The site on NADH dehydrogenase subunit E from Rhodobacterales posed a mixed chemical problem. Two adjacent phenylalanines and an isoleucine lay on a helix surrounded by charged side chains, mostly arginines, so a minibinder had to cover a greasy patch while accommodating its polar rim. All structures here were computed, and the binding effects estimated from them have not been tested by experiment.

Target sequence: MRKTMMMAVFMMGLAAPVAANPPLRDVQQIDDALYTVGLANEIRRKCPDISARFFKAISYLRALEDQARELGYSEAEIKAHLESDTEKKRLRARAADEMKAAGYKQNKQGYCALGRAEIAQKTEIGALLRVSR

Starting binder, the first working design: MSASEKEKILDYMDARLPPALKELFRMMKEKVRKGELTEKTGEEYAEMVMQMVKAADSDPEKVKRLYDKLYKMLQ

In silico complex, binder last:
Amino acid sequence: MRKTMMMAVFMMGLAAPVAANPPLRDVQQIDDALYTVGLANEIRRKCPDISARFFKAISYLRALEDQARELGYSEAEIKAHLESDTEKKRLRARAADEMKAAGYKQNKQGYCALGRAEIAQKTEIGALLRVSR
Amino acid sequence: MSASEKEKILDYMDARLPPALKELFRMMKEKVRKGELTEKTGEEYAEMVMQMVKAADSDPEKVKRLYDKLYKMLQ
């Protein structure tokens, strides 16, 4: 009885804090997917000759959200992350750094060159885009 | 992409966009079922939808103009 009560008191007194999910920006598969969508969107915004492939882009976003749900994130957490200006700014800075490292100028001509290369190489980014003429 | 997959994509958007756009999405799904919504046409409609969402608070006349235009295109 005393040993059982000591174990029960120990277990009741050791309510561990609920482990929170890490921020979505630290989940590599989610962050890389958002980078992909974000860079594709920047290319389409900056290059008039390149358009988004609507159904593929939305299908990609659906898959991203499904992955986050499977990892245990709530709809509210996912929505807040996707709409976060802080996260968008961070991912745009990553894009700028990678474009610079790859030798692309961060202007209309550089975004068009990047977009055409991604489309031609059939990358994940390129799969969301098409040349509109 | 199959009509079924196009409908799922439109359902995804419809669930996340303002209720005011529900009739446009119903009409787009009807076009999909009839085989009348291509990926290119879907891109044009999506751009108009996104412009309406972006302008919703700042430019209601633009929203109305885009809504009426897309509604006519979907009839």

## Variant 1: Lys6

Replacing binder Lys6 with Val made the modelled interface deteriorate sharply. The lysine, in helix 1, had rested against target Phe55, and the variant could not be placed reliably. Valine's low helix propensity may have contributed.

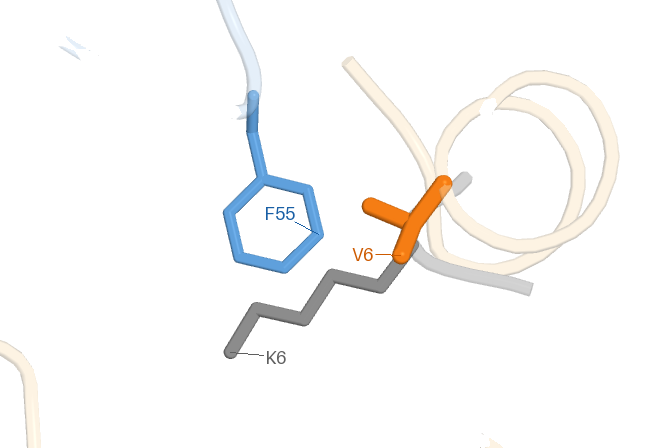
Lys6 (gray) to Val (orange), overlaid on the earlier pose, with target Phe55 in blue. Here and below, any dashes link polar atoms that lie close in one sampled model; a bond that most other predictions lack is treated as absent in the text.

## Variant 2: Ile9 and Thr38

Ile9 to Met with Thr38 to Phe was expected to hurt greatly. Ile9 in helix 1 had met target Phe55 and Ile58, while loop residue Thr38 only grazed Phe55. No dependable pose emerged, and neither replacement could be blamed alone.

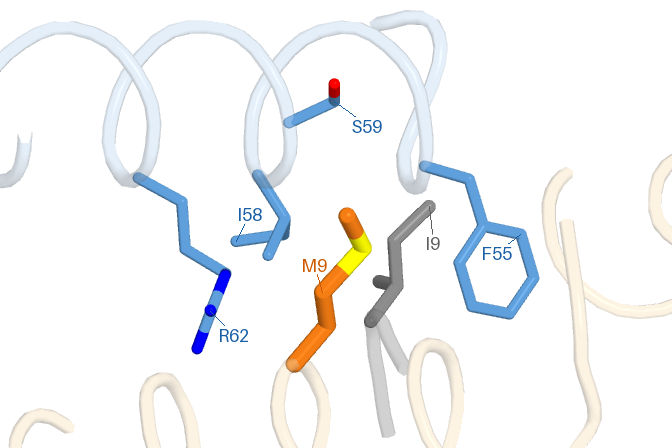
Ile9 to Met, with target Phe55, Ile58, Ser59 and Arg62.

## Variant 3: Met1

With Met1 to Asp, the modelled interface deteriorated badly. The binder's terminal methionine had leaned on target Phe55. The new placement was uncertain, but a carboxylate was plausibly a poor cover for an aromatic ring.

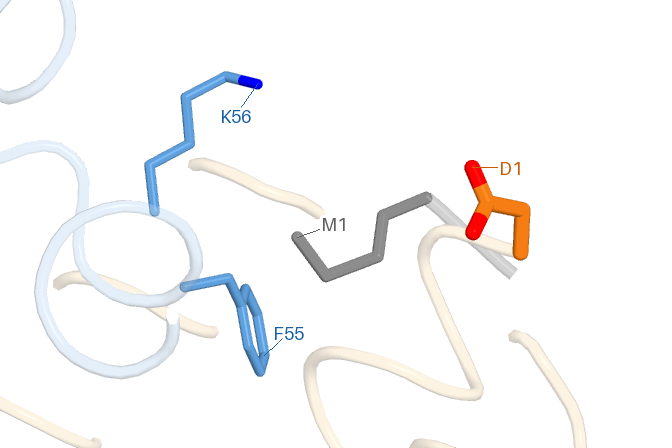
Met1 to Asp on the earlier pose, near target Phe55 and Lys56.

## Variant 4: Tyr12 and Glu47

Tyr12 to Asp plus Glu47 to Gln was expected to hurt severely. Tyr12 in helix 1 had contacted target Ile58, Arg62 and Glu65, hydrogen bonding to the last, and Glu47 in helix 3 had formed a salt bridge with target Arg44. With both ring and charge gone, no convincing complex remained.

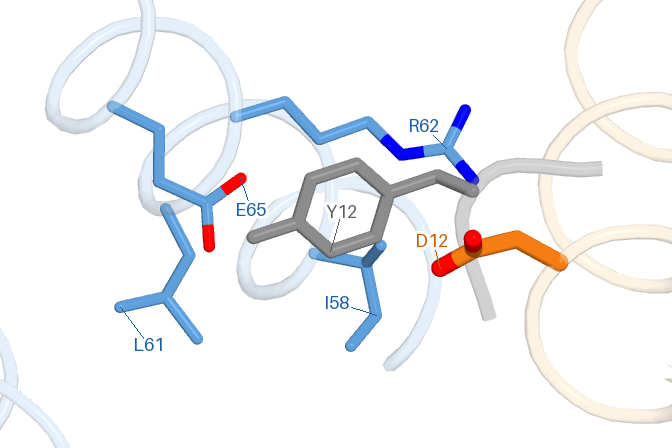
Tyr12 to Asp among target Ile58, Leu61, Arg62 and Glu65.

## Variant 5: Tyr12

Tyr12 to Lys, alone, caused a large deterioration of the modelled interface. Lysine could in principle pair with target Glu65, but it lacked the ring and brought positive charge toward target Arg62. Its actual contacts were unresolved.

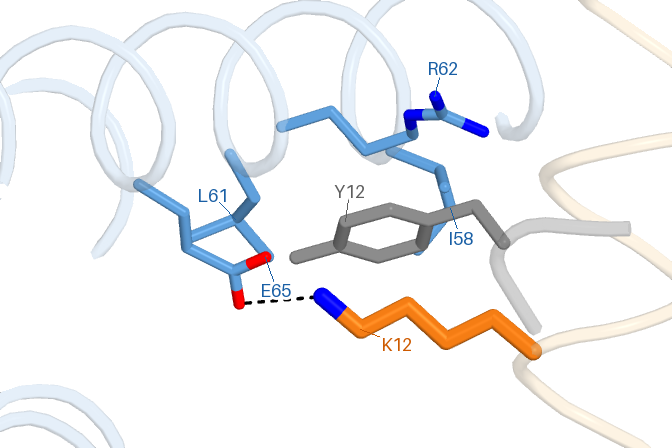
Tyr12 to Lys, with target Ile58, Leu61, Arg62 and Glu65.

## Variant 6: Tyr12

Tyr12 to Gln was expected to hurt heavily, and it gave no trustworthy pose. Because glutamine is neutral and can hydrogen bond, the result suggested that tyrosine's reach and broad surface mattered.

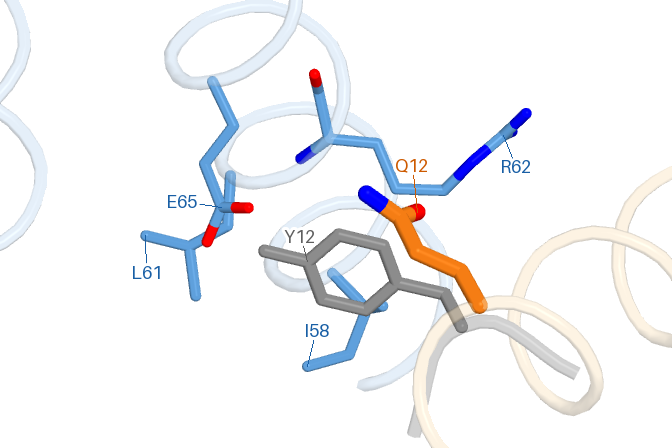
Tyr12 to Gln on the earlier pose, beside target Ile58, Arg62 and Glu65.

## Variant 7: Lys6 and Tyr12

After Lys6 to Arg and Tyr12 to Arg, the modelled interface deteriorated greatly and the binder's position became uncertain. Losing tyrosine's contacts with target Ile58, Arg62 and Glu65 may have sufficed, so Arg6 could not be judged.

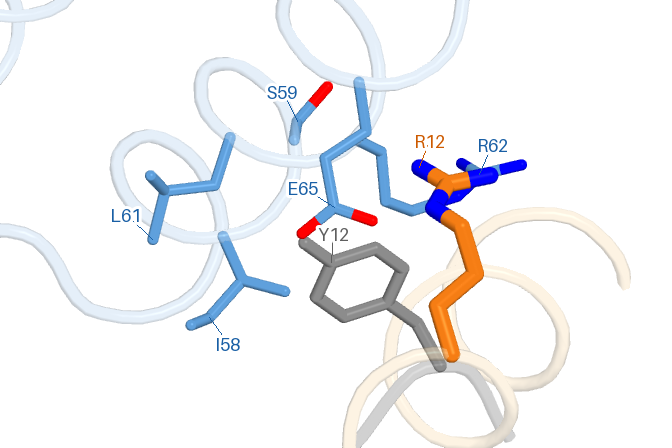
Tyr12 to Arg on the earlier pose, near target Ile58, Arg62 and Glu65.

## Variant 8: Glu39 and Ala46

Glu39 to Trp and Ala46 to Leu, both in helix 3, were together expected to hurt badly. Glu39 had paired with target Arg53, and Ala46 had touched target Phe54. Without a reliable pose, lost charge could not be separated from added bulk.

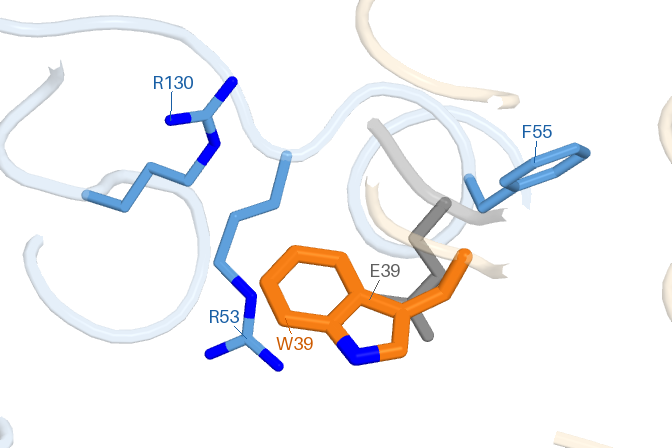
Glu39 to Trp, with target Arg53, Phe55 and Arg130.

## Variant 9: Tyr12 and Glu43

Combining Tyr12 to Leu with Glu43 to Tyr made the modelled interface deteriorate steeply. Glu43 in helix 3 had lain against target Ala52, Arg53 and Phe54 and formed a salt bridge with Arg130. The variant gave up that acid along with the ring at position 12, and no credible docking remained.

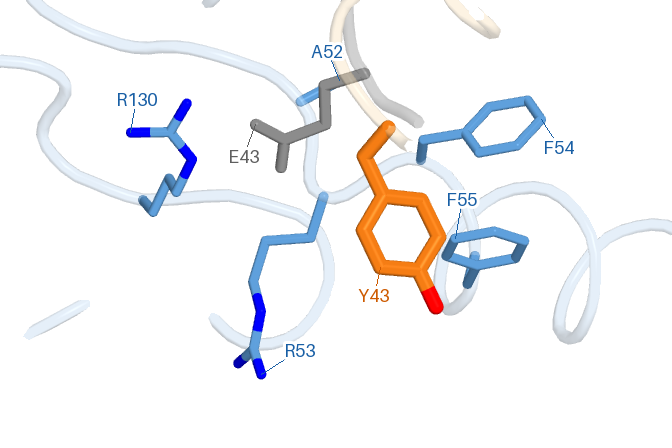
Glu43 to Tyr on the earlier pose, near target Arg53, Phe54 and Arg130.

## Variant 10: Tyr12

Tyr12 to Glu was expected to hurt greatly. Its contacts could not be established, but any attraction to target Arg62 apparently failed to offset losing the ring and placing an acid near target Glu65.

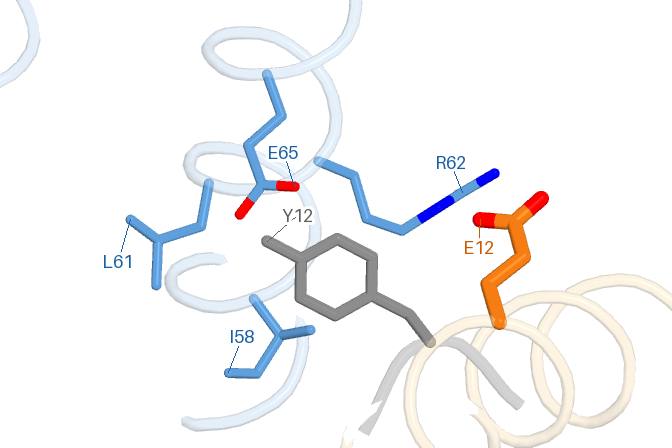
Tyr12 to Glu on the earlier pose, with target Ile58, Arg62 and Glu65.

## Variant 11: Gly42 and Glu43

With Gly42 to Lys and Glu43 to Met, the modelled interface deteriorated severely, leaving no clear pose. Gly42 in helix 3 had just brushed target Phe54. The pair removed the bridge to target Arg130 and added positive charge near arginines, probably an unfavorable exchange.

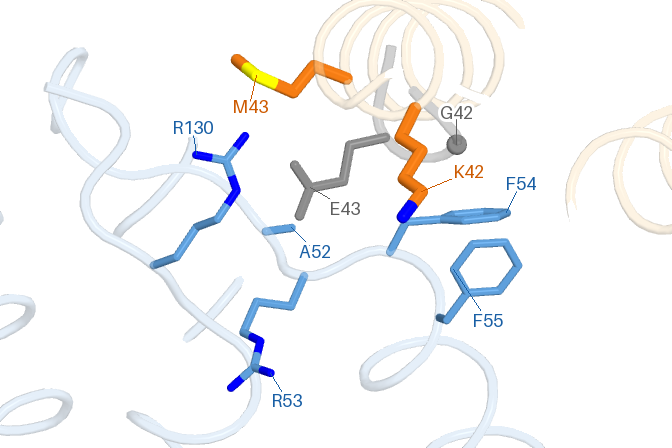
Gly42 to Lys and Glu43 to Met on the earlier pose, near target Arg53, Phe54 and Arg130.

## Variant 12: Ile9

Ile9 to Val improved the modelled interface, and this variant became the working design. Valine kept the contacts with target Phe55 and Ile58 and added Ser59. Binder Lys8 now met target Arg62, and binder Glu43 hydrogen bonded to the backbone of target Phe54 and Phe55, though it left Ala52. The bridge from binder Glu47 to target Arg44 was lost. The smaller side chain may have let this particular sequence settle differently.

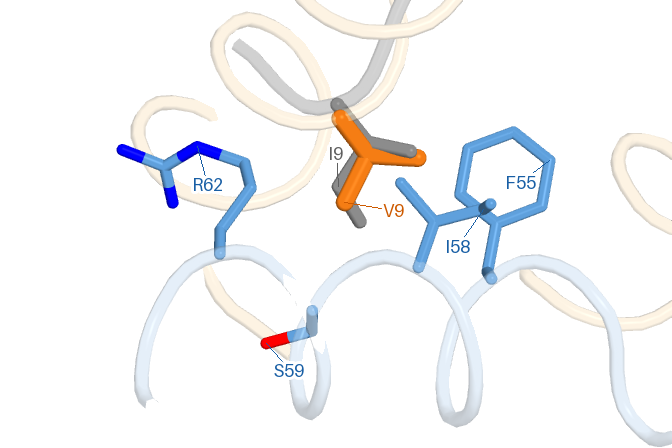
Ile9 to Val, with target Phe55, Ile58, Ser59 and Arg62.

## Variant 13: Ala46 and Lys54

Ala46 to Ile with Lys54 to Glu, both in helix 3, was expected to help greatly, and both were carried forward. Alanine had reached only target Phe54, whereas isoleucine also reached Phe55. Binder Lys54 had lacked a steady partner, but glutamate formed salt bridges with target Arg44 and Arg45. Binder Glu39 and Glu43 also gained contact with target Phe55, while Leu10 lost it. Fuller nonpolar coverage and matched charge were both plausible causes, with unknown shares.

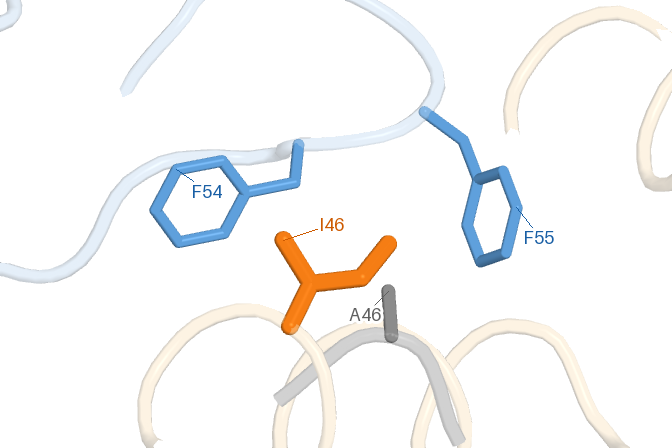
Ala46 to Ile beside target Phe54 and Phe55.

## Variant 14: Val9 and Arg16

Val9 to Tyr plus Arg16 to Asp made the modelled interface deteriorate sharply. Val9 had sat against target Phe55 and Ile58, and Arg16, further along helix 1, had paired with target Glu65. Crowding or charge repulsion could explain why the variant had no dependable placement.

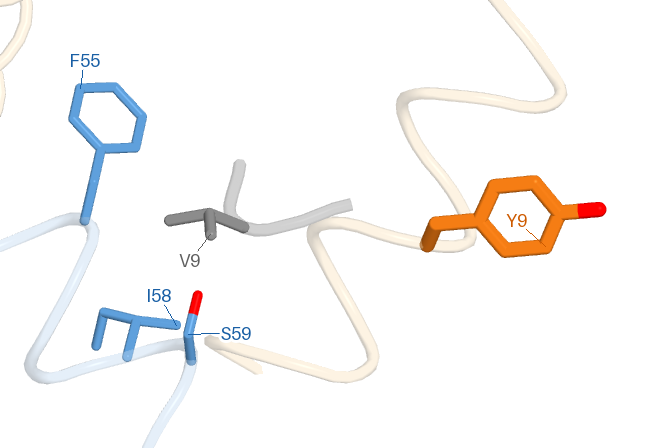
Val9 to Tyr on the earlier pose, with target Phe55, Ile58 and Ser59.

## Variant 15: Lys40

Lys40 to Glu left the modelled interface essentially unchanged and was not kept. This helix 3 lysine had made no steady contact. Glutamate merely grazed target Arg133, while binder Glu43 lost its bridge to target Arg130.

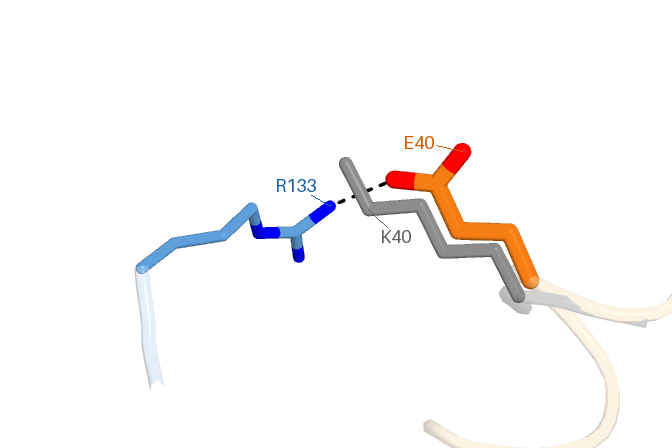
Lys40 to Glu near target Arg133.

## Variant 16: Tyr12 and Glu54

Tyr12 to Glu with Glu54 to Val was expected to hurt badly. Glu12 formed a salt bridge with target Arg62, but lost Ile58 and Leu61 and sat near the like charge of Glu65. Val54 lost the bridges to target Arg44 and Arg45, and binder Glu43 lost its backbone hydrogen bonds. The new ion pair evidently did not compensate.

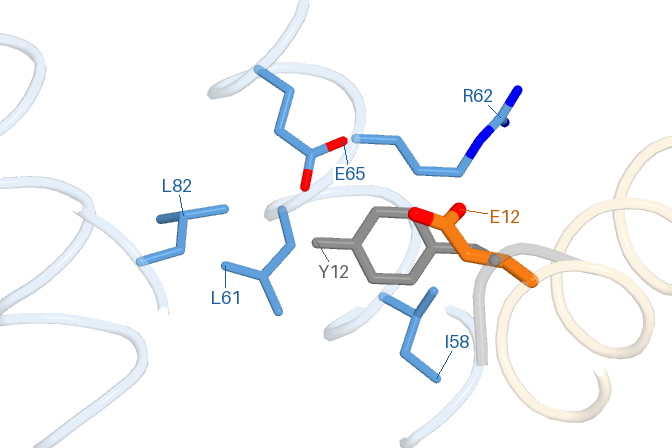
Tyr12 to Glu among target Ile58, Leu61, Arg62, Glu65 and Leu82.

## Variant 17: Glu43

Glu43 to Asp improved the modelled interface and entered the working design. The shorter acid no longer pressed against target Phe55, yet kept the bridge to Arg130 and the hydrogen bonds to the Phe54 and Phe55 backbone. Binder Leu10 and Lys40 gained contact with target Phe55 and Arg130, respectively, while binder Tyr12 left target Leu61 and Glu39 left Phe55. Aspartate may have held the same polar partners with less flexibility.

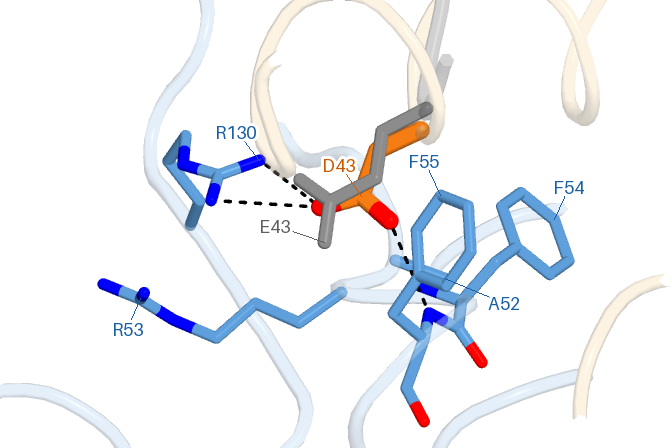
Glu43 to Asp, with target Arg53, Phe54, Phe55 and Arg130.

## Variant 18: Lys6

Lys6 to Ile was expected neither to help nor to hurt, so lysine stayed. Both residues touched target Phe55, and binder Glu39 regained contact with it. The charge thus seemed dispensable here. The contacts did not explain why valine had fared so much worse in the starting design.

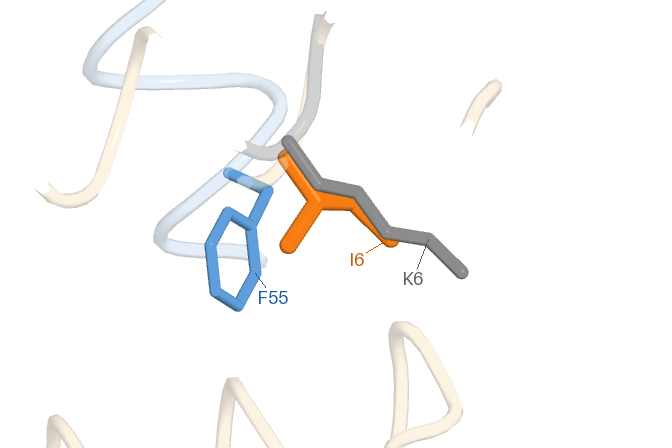
Lys6 to Ile beside target Phe55.

## Variant 19: Val9 and Met13

With Val9 to Ile and Met13 to Leu, the modelled interface held about level, and neither was kept. Position 9 still met target Phe55 and Ile58, and position 13, also in helix 1, still met Ile58. Valine's earlier advantage may therefore have depended on the surrounding sequence.

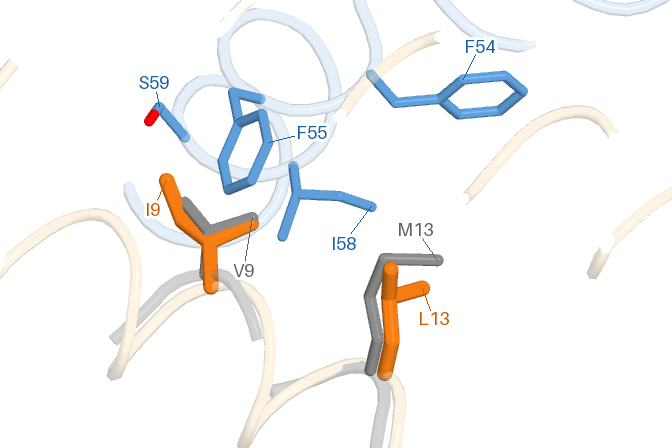
Val9 to Ile and Met13 to Leu, with target Phe54, Phe55, Ile58 and Ser59.

## What the predictions favored

Variant 17 was the best overall. It carried Ile9 to Val, Glu43 to Asp, Ala46 to Ile and Lys54 to Glu, and its confidently modelled interface was greatly improved over the start.

Final sequence: MSASEKEKVLDYMDARLPPALKELFRMMKEKVRKGELTEKTGDEYIEMVMQMVEAADSDPEKVKRLYDKLYKMLQ

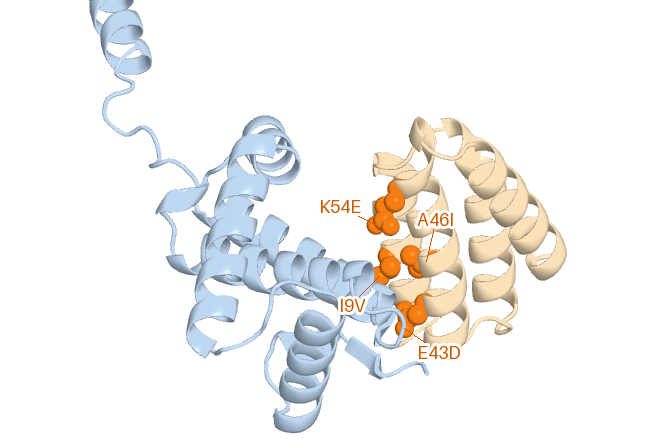
The final complex, with the target pale blue, the binder pale orange and side chains differing from the start as orange spheres.

The predictions favored nonpolar cover for target Phe54, Phe55 and Ile58, supplied by binder Met1, Val9, Leu10, Met13, Ile46 and Met50, with lysine or isoleucine at position 6. They favored keeping binder Tyr12 across target Ile58, Arg62 and Glu65, with Arg16 pairing with that glutamate. Along helix 3, they favored acids with definite partners: Asp43 for target Arg130 and the phenylalanine backbone, Glu47 for target Arg44, and Glu54 for target Arg44 and Arg45. An extra acid at position 40 offered no gain.

The clearest things to avoid were a charged or amide side chain in place of binder Tyr12, aspartate at position 1 and, at least in the starting design, valine at position 6. Methionine or tyrosine at position 9 and loss of the original charges at positions 16, 39, 43 or 47 also looked unfavorable, as did removing Glu54, though these were tested only alongside other replacements.